# Nanobody variants against a Bacteroidota sorting domain protein

The target was a secretion system C-terminal sorting domain-containing protein from Bacteroidota. The site comprised a face of beta strands, bearing aromatic and basic side chains, and an adjoining loop.

Target sequence: MNLNKAIFLVALLTVAHFSYGQFREEGFGHNSPDLIKQVQVYPNPAIEFLSLKFETPQARKVRLTVYNILGNTLEVETEIVDEHEIKLKVKELATGYYFVSVRDEQAGLRGTYKFLKR

Starting nanobody sequence: EVQLLESGGGEVQPGGSLRLSCAASGFTLSDFLMSWYRQAPGKQREWVSTIVLEDFTAYAESVKGRFTISRDNAKNTLYLQMSSLRAEDTAVYYCAAKDFLDRGGNDEPYWGQGTLVTVKP

The two are predicted to dock like this:
């Protein structure tokens, strides 16, 4: 993956820590769990699929949870496209706003993203 | 320990206004999906409004244009500004917090204890 400036999940461990000179515009605390950055979430609005594209090879490491506006968890089928991409099959969701929470427990990283289902 | 404490309820005339507060502790409010619910006597608890992420807000149809949800992240406090109050708005109002993290499969929100709003006839 070619994304610059991203928070890298694994390198955060020991190396990312002192990285700047070596790394440091992300604004995260050293040794802290970091939010997953640089996840592309598209298309928005979504009709049949929502793609999550990761800068690092996280697709097999993350857990996804989908919520509606009431905060209820929804079961949404997923497909791992490759090491950098997961597709959520959203066709059967009613039209409206939803949130997808992305978490990598091993790295202590997380992020939540809004999308509109049309 | 996660705690939510509502305040600001009381009696008000029809057409009046109230501002409810929900002080949160034990978590960072901006990381959660925050909602107001209400429960009138003899009825099921119903959703009123949600605020989440970078101040995305949504409202039940019955309160749109009359209620405004907001928060102050520095004070870790959720608000509900209610105006043009009607008799049907009489209820116990609850704030609720939903963690986007999957914490052991528990999907229940954290609930406050509620604050009573009474709109007089």
């Amino acid at each position: 993956m070619n994304l610059n400036k991203a928070i890298f999940l694994v390198a955060l461990l020991t190396v990312a820590h002192f990285s700047y000179g070596q790394f440091r515009e992300e604004g995260f605390g050293h040794n802290s769990p970091d939010l997953i950055k640089q996840v592309q979430v598209y298309p928005n609005p979504a009709i049949e699929f929502l793609s999550l594209k990761f800068e690092t090879p996280q697709a097999r490491k993350v857990r996804l949870t989908v919520y509606n506006i009431l905060g209820n968890t929804l079961e949404v089928e997923t497909e791992i496209v490759d090491e950098h991409e997961i597709k959520l099959k959203v066709k059967e969701l009613a039209t409206g706003y939803y949130f997808v929470s992305v978490r990598d427990e091993q790295a202590g990283l997380r992020g939540t993203y809004k999308f509109l289902k049309r | 320990e996660v705690q939510l404490l509502e305040s600001g309820g009381g009696e008000v005339q029809p057409g009046g206004s109230l501002r409810l507060s929900c002080a949160a502790s034990g978590f960072t409010l901006s990381d959660f999906l925050m909602s107001w619910y209400r429960q009138a006597p003899g009825k099921q608890r119903e959703w009123v409004s949600t605020i989440v992420l970078e101040d995305f807000t949504a409202y039940a149809e019955s309160v749109k244009g009359r209620f405004t949800i907001s928060r102050d992240n520095a004070k870790n406090t959720l608000y509900l500004q209610m105006s043009s109050l009607r008799a049907e708005d009489t209820a116990v109002y609850y704030c609720a917090a939903k963690d986007f993290l999957d914490r052991g499969g528990n999907d229940e929100p954290y609930w406050g204890q509620g604050t009573l709003v009474t709109v007089k006839p």

All structures and binding effects were predicted rather than measured, and may be mistaken. Numbering ran sequentially along each chain, without an antibody scheme. Each mutant was made from, and compared with, the best design so far, called the reference.

## CDR2 on the strand face

The first mutant changed binder valine 52 to alanine, at a CDR2 position that rested against target Phe99. It ranked higher and became the reference. Ala52 still met Phe99 and the pose shifted, suggesting that a smaller side chain let the binder settle more comfortably against the ring.

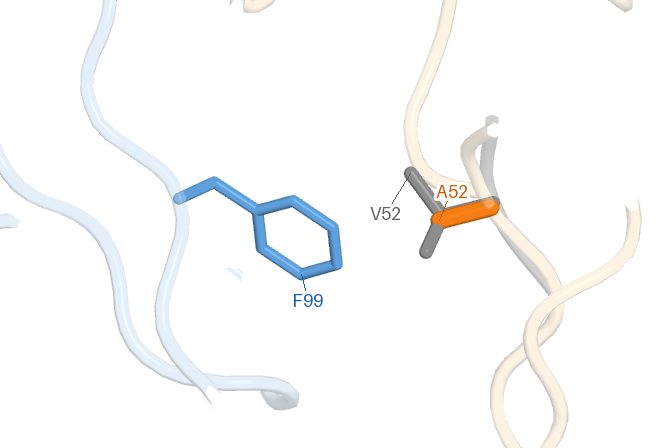
Binder valine 52 to alanine, with the old side chain in gray, the new one in orange and target Phe99 in blue. Only one of the repeated predictions is pictured each time, with dashes for its possible hydrogen bonds; a bond that most other predictions lack is treated as absent in the text.

## CDR3 and the beginning of CDR1

In CDR3, binder arginine 103, which only grazed the target's own Arg103, was changed to leucine. The ranking held about level, so the reference stayed. Leucine lay against target Arg103 and Glu105, but the pose moved and binder Phe100 lost its backbone hydrogen bond to target Ser101, perhaps offsetting the added contact.

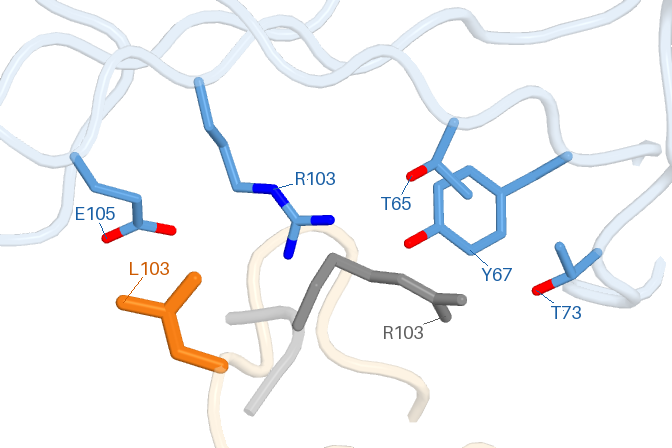
Binder arginine 103 to leucine, with target Tyr67, Arg103 and Glu105.

Changing binder asparagine 106 to serine altered a CDR3 residue with no stable target contact. This mutant ranked alongside the reference and was set aside. Serine found no lasting partner either.

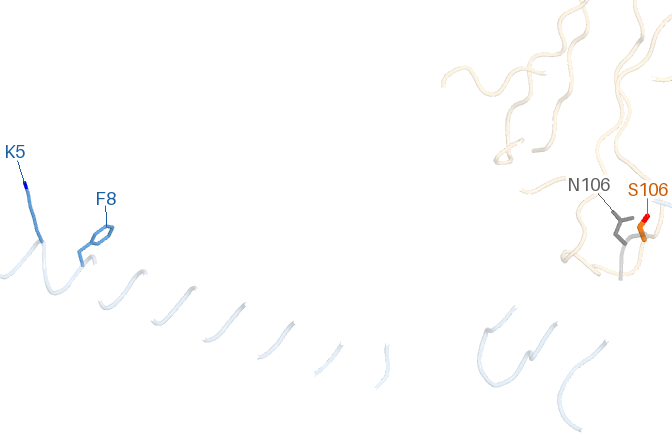
Binder asparagine 106 to serine, with target Lys5 and Phe8.

In CDR1, binder threonine 28, also without a consistent contact, was changed to glycine. The ranking hardly moved, and threonine was retained. Gly28 did not engage the target, and a backbone hydrogen bond gained between binder Leu101 and target Arg103 brought no evident advantage.

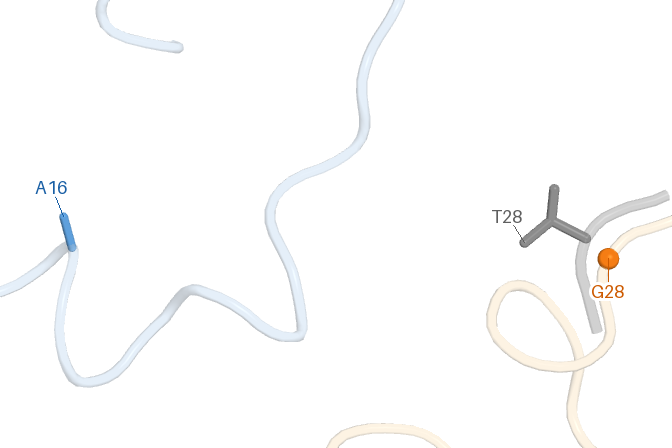
Binder threonine 28 to glycine, with target Ala16.

Binder phenylalanine 100 was changed to asparagine. This CDR3 residue had nestled among target Tyr67, Phe99 and Thr112, with backbone hydrogen bonds to Tyr67 and Ser101. The mutant ranked far lower and was discarded. It could not be placed reliably on the target, probably because a small polar amide was a poor cover for this largely nonpolar patch.

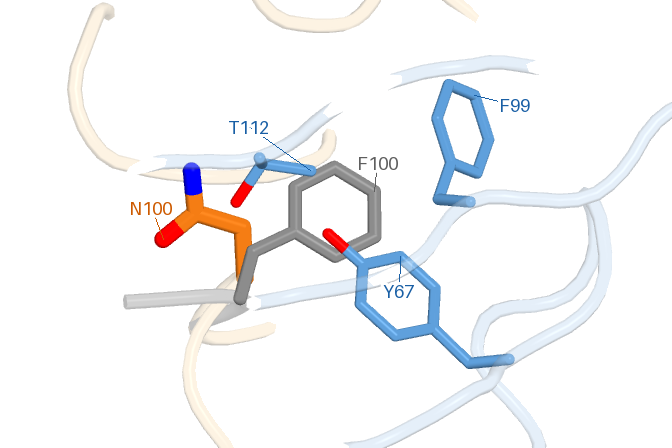
Binder phenylalanine 100 to asparagine, with target Tyr67, Phe99 and Thr112.

A change of binder arginine 103 to proline again replaced the side chain that brushed target Arg103. The result was a near tie, leaving the reference in place. Proline leaned on target Thr65 and Tyr67, but as with leucine, extra contact from this position seemed to matter little.

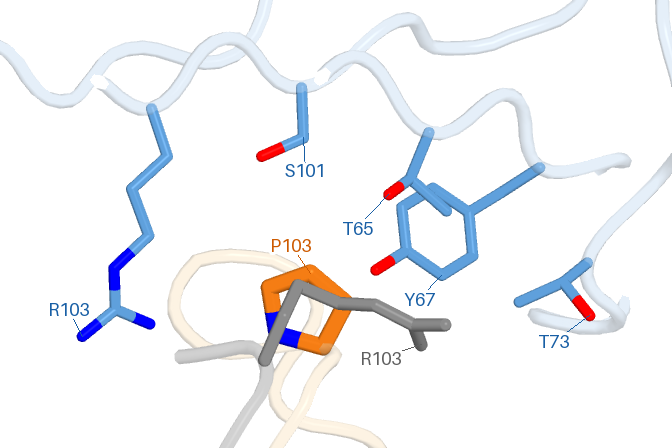
Binder arginine 103 to proline, with target Thr65, Tyr67 and Arg103.

Binder asparagine 106, which had no regular partner, was next changed to glutamate. It ranked about the same and was not kept. Glu106 likewise stayed free of the target, and binder Lys98 lost its contact with target Tyr67 at no apparent cost.

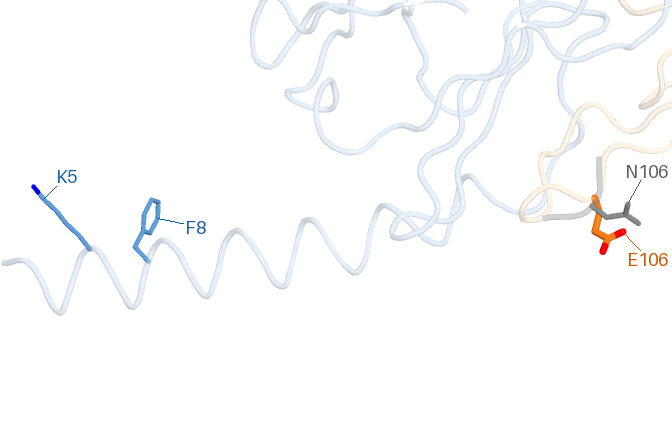
Binder asparagine 106 to glutamate, with target Lys5 and Phe8.

Changing binder threonine 28 to leucine put a larger, nonpolar group at a position lacking stable contacts. The ranking was essentially unchanged, and the reference stood. Although the pose shifted, leucine engaged the target no more than glycine had, consistent with a position outside the interface.

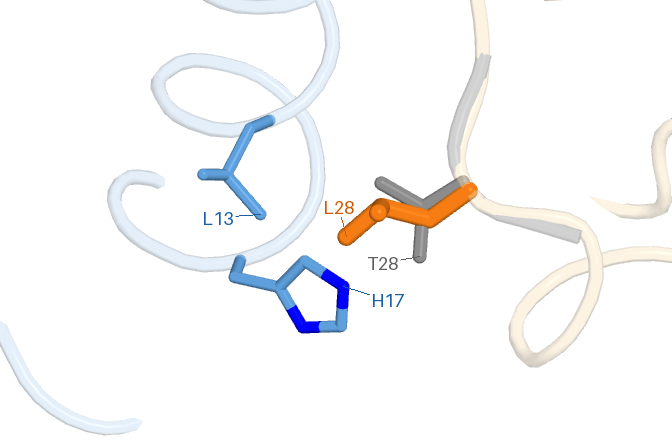
Binder threonine 28 to leucine, with target Leu13 and His17.

## The aromatic face and the periphery

In CDR2, binder phenylalanine 56 was changed to tyrosine. Its ring had lain against target Ile69, Tyr97, Phe99 and Lys114. This mutant ranked far lower, so phenylalanine stayed. No dependable binding arrangement emerged. Tyrosine adds only a hydroxyl, which may have crowded the site or been buried without a hydrogen-bonding partner.

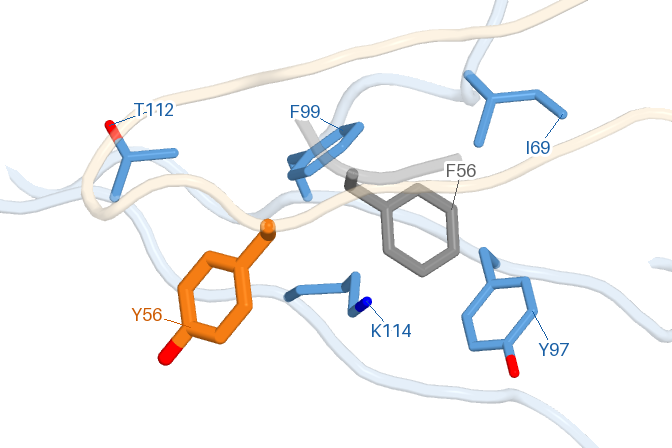
Binder phenylalanine 56 to tyrosine, with target Ile69, Tyr97, Phe99 and Lys114.

Binder aspartate 102, a CDR3 residue in faint contact with target Arg103, was changed to tryptophan. The mutant ranked roughly level and was not carried forward. In a shifted pose, Trp102 made a backbone hydrogen bond to target Arg103, while its large ring appeared to add little.

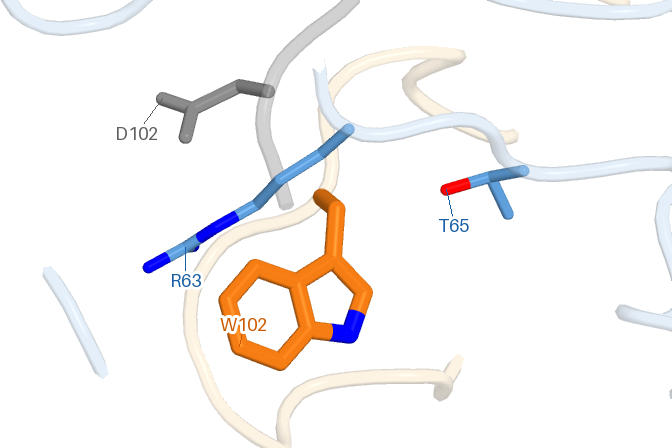
Binder aspartate 102 to tryptophan, with target Arg63 and Thr65.

The change of binder glycine 26 to methionine involved a CDR1 position with no persistent target contact. Little happened to the ranking, and glycine remained. Methionine gained no steady partner. The pose moved and the backbone hydrogen bond from binder Leu101 to target Arg103 appeared, again without clear benefit.

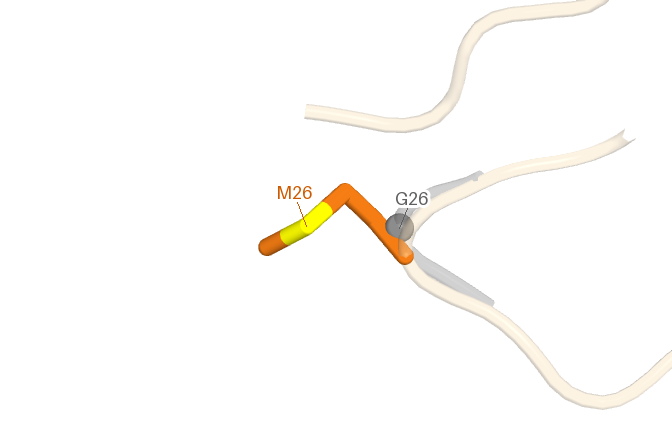
Binder glycine 26 to methionine, with no target residue near enough to draw.

Binder phenylalanine 100 was then changed to leucine, replacing the ring that touched target Tyr67, Phe99 and Thr112. This mutant ranked higher, and Leu100 joined Ala52 in the reference. Leucine kept those neighbors and the backbone hydrogen bond to target Ser101. The pose shifted, and the backbone bond to target Tyr67 was lost, as was a hydrogen bond from binder Asp107 to target Thr73. Unlike asparagine, leucine preserved the nonpolar character, and it may have fitted better than the ring, although the contacts alone did not explain the gain.

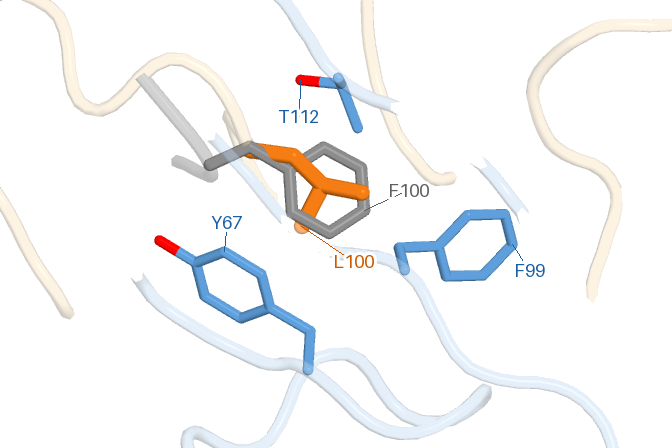
Binder phenylalanine 100 to leucine, with target Tyr67, Phe99 and Thr112.

## The target's basic side chains

Binder aspartate 102, which in this reference formed a salt bridge with target Arg103, was changed to glycine. The two designs ranked about equally, and the reference was kept. Glycine only skimmed target Tyr67 and Arg103, implying that the salt bridge had contributed little on balance.

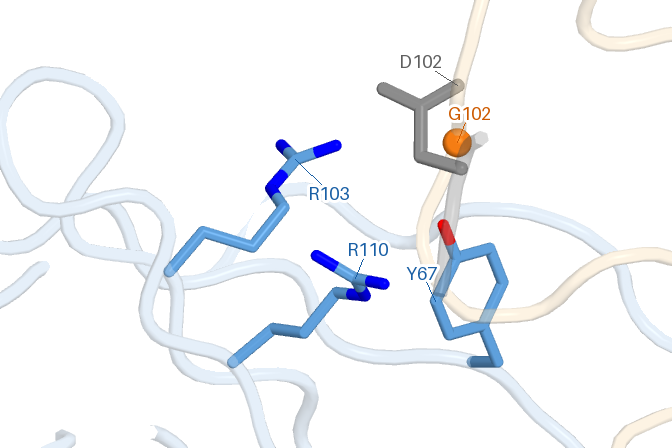
Binder aspartate 102 to glycine, with target Tyr67, Arg103 and Arg110.

Changing binder glutamate 54 to aspartate shortened a CDR2 side chain that formed a salt bridge with target Lys114. The mutant ranked lower and was dropped. The bridge survived, but in the altered pose binder Leu53 lost contact with target Phe99, and binder Phe56 with target Ile69 and Phe99. Binder Asp102 and Asp107 gained hydrogen bonds, while binder Arg103 approached the similarly charged target Arg110. Holding the bridge with a shorter side chain may have pulled CDR2 off its hydrophobic contacts.

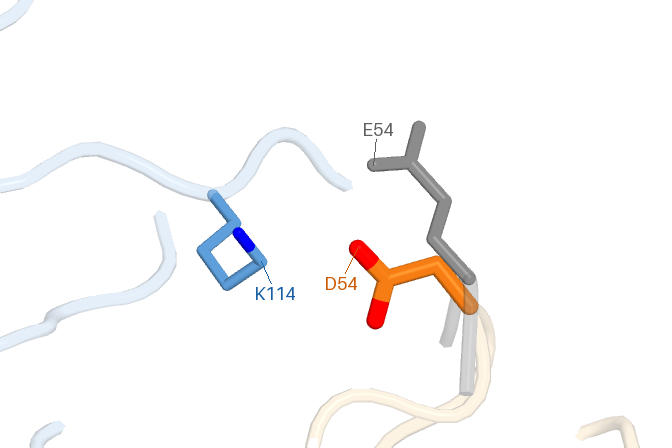
Binder glutamate 54 to aspartate, with target Lys114.

Binder aspartate 102 was next changed to glutamine, removing the charge paired with target Arg103. The mutant ranked higher and took over as the reference. Gln102 hydrogen-bonded to target Tyr67 and Arg103 and lay along the arginine. Since neither tryptophan nor glycine had helped, the gain probably came from the amide's reach and hydrogen bonding rather than from loss of charge alone.

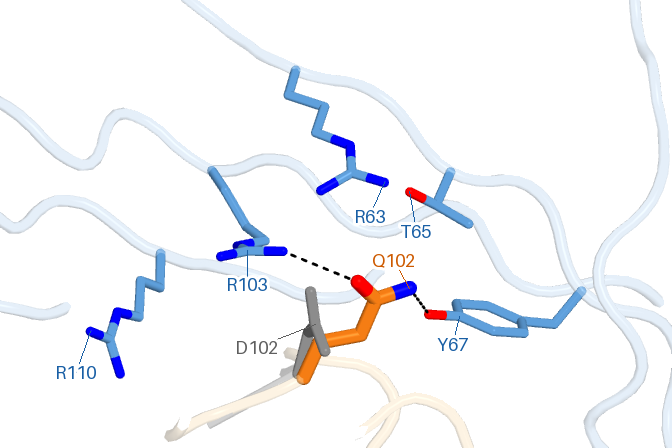
Binder aspartate 102 to glutamine, with target Thr65, Tyr67, Arg103 and Arg110.

## Around target Phe99

Binder leucine 100, seated against target Tyr67, Phe99 and Thr112 with backbone hydrogen bonds to Tyr67 and Ser101 in this reference, was changed to histidine. It ranked far lower, and leucine was retained. The binder's placement became uncertain. As with asparagine, polarity was the likely cause, since phenylalanine had shown that a ring could be accommodated.

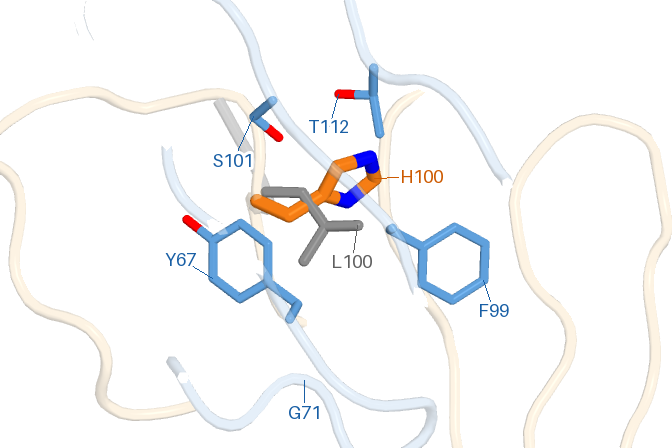
Binder leucine 100 to histidine, with target Tyr67, Phe99, Ser101 and Thr112.

In CDR1, binder leucine 33, which touched target Gly71 and Phe99, was changed to arginine. This mutant ranked far lower and was not adopted. No trustworthy pose was obtained, plausibly because a long, charged side chain was hard to bury between the target's loop and aromatic face.

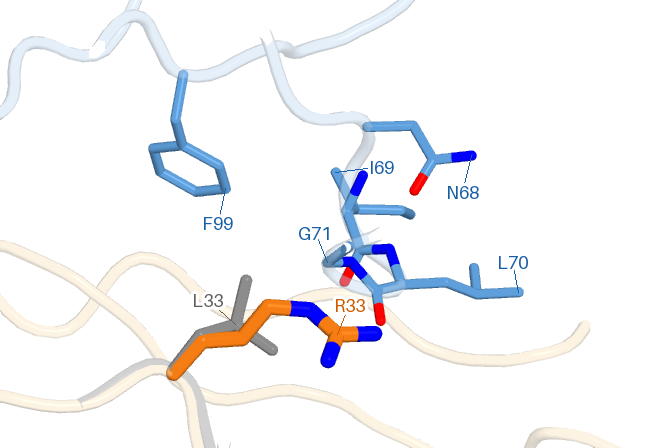
Binder leucine 33 to arginine, with target Ile69, Leu70, Gly71 and Phe99.

## The interface as a whole

The best design combined valine 52 to alanine, phenylalanine 100 to leucine and aspartate 102 to glutamine. It ranked far higher than the start, and its interface was predicted with confidence.

Final nanobody sequence: EVQLLESGGGEVQPGGSLRLSCAASGFTLSDFLMSWYRQAPGKQREWVSTIALEDFTAYAESVKGRFTISRDNAKNTLYLQMSSLRAEDTAVYYCAAKDLLQRGGNDEPYWGQGTLVTVKP

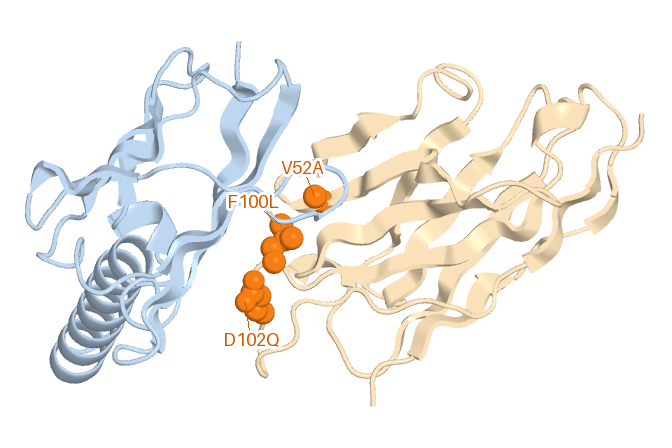
The final complex, with the target in pale blue, the binder in pale orange and side chains that differ from the start as orange spheres.

The predictions favored a closely fitted nonpolar cluster around target Phe99, built from the binder's Leu33, small Ala52, Leu53, Phe56 and Leu100. At its border they favored polar side chains with sufficient reach: binder Glu54 for target Lys114, and binder Gln102 for target Tyr67 and Arg103.

Other contacts were present but never varied. Binder framework residue Trp47 covered target Ile69 and Leu70, binder Thr50 and Lys98 hydrogen-bonded to the backbone of that same loop, and binder Leu101 rested on target Arg110 and Gly111.

Binder positions 26, 28, 103 and 106 tolerated the changes tried but offered no gain. What the predictions disfavored was a shorter acid at binder position 54 and, far more strongly, polarity within the cluster: arginine at 33, an added hydroxyl at 56, or asparagine or histidine at 100.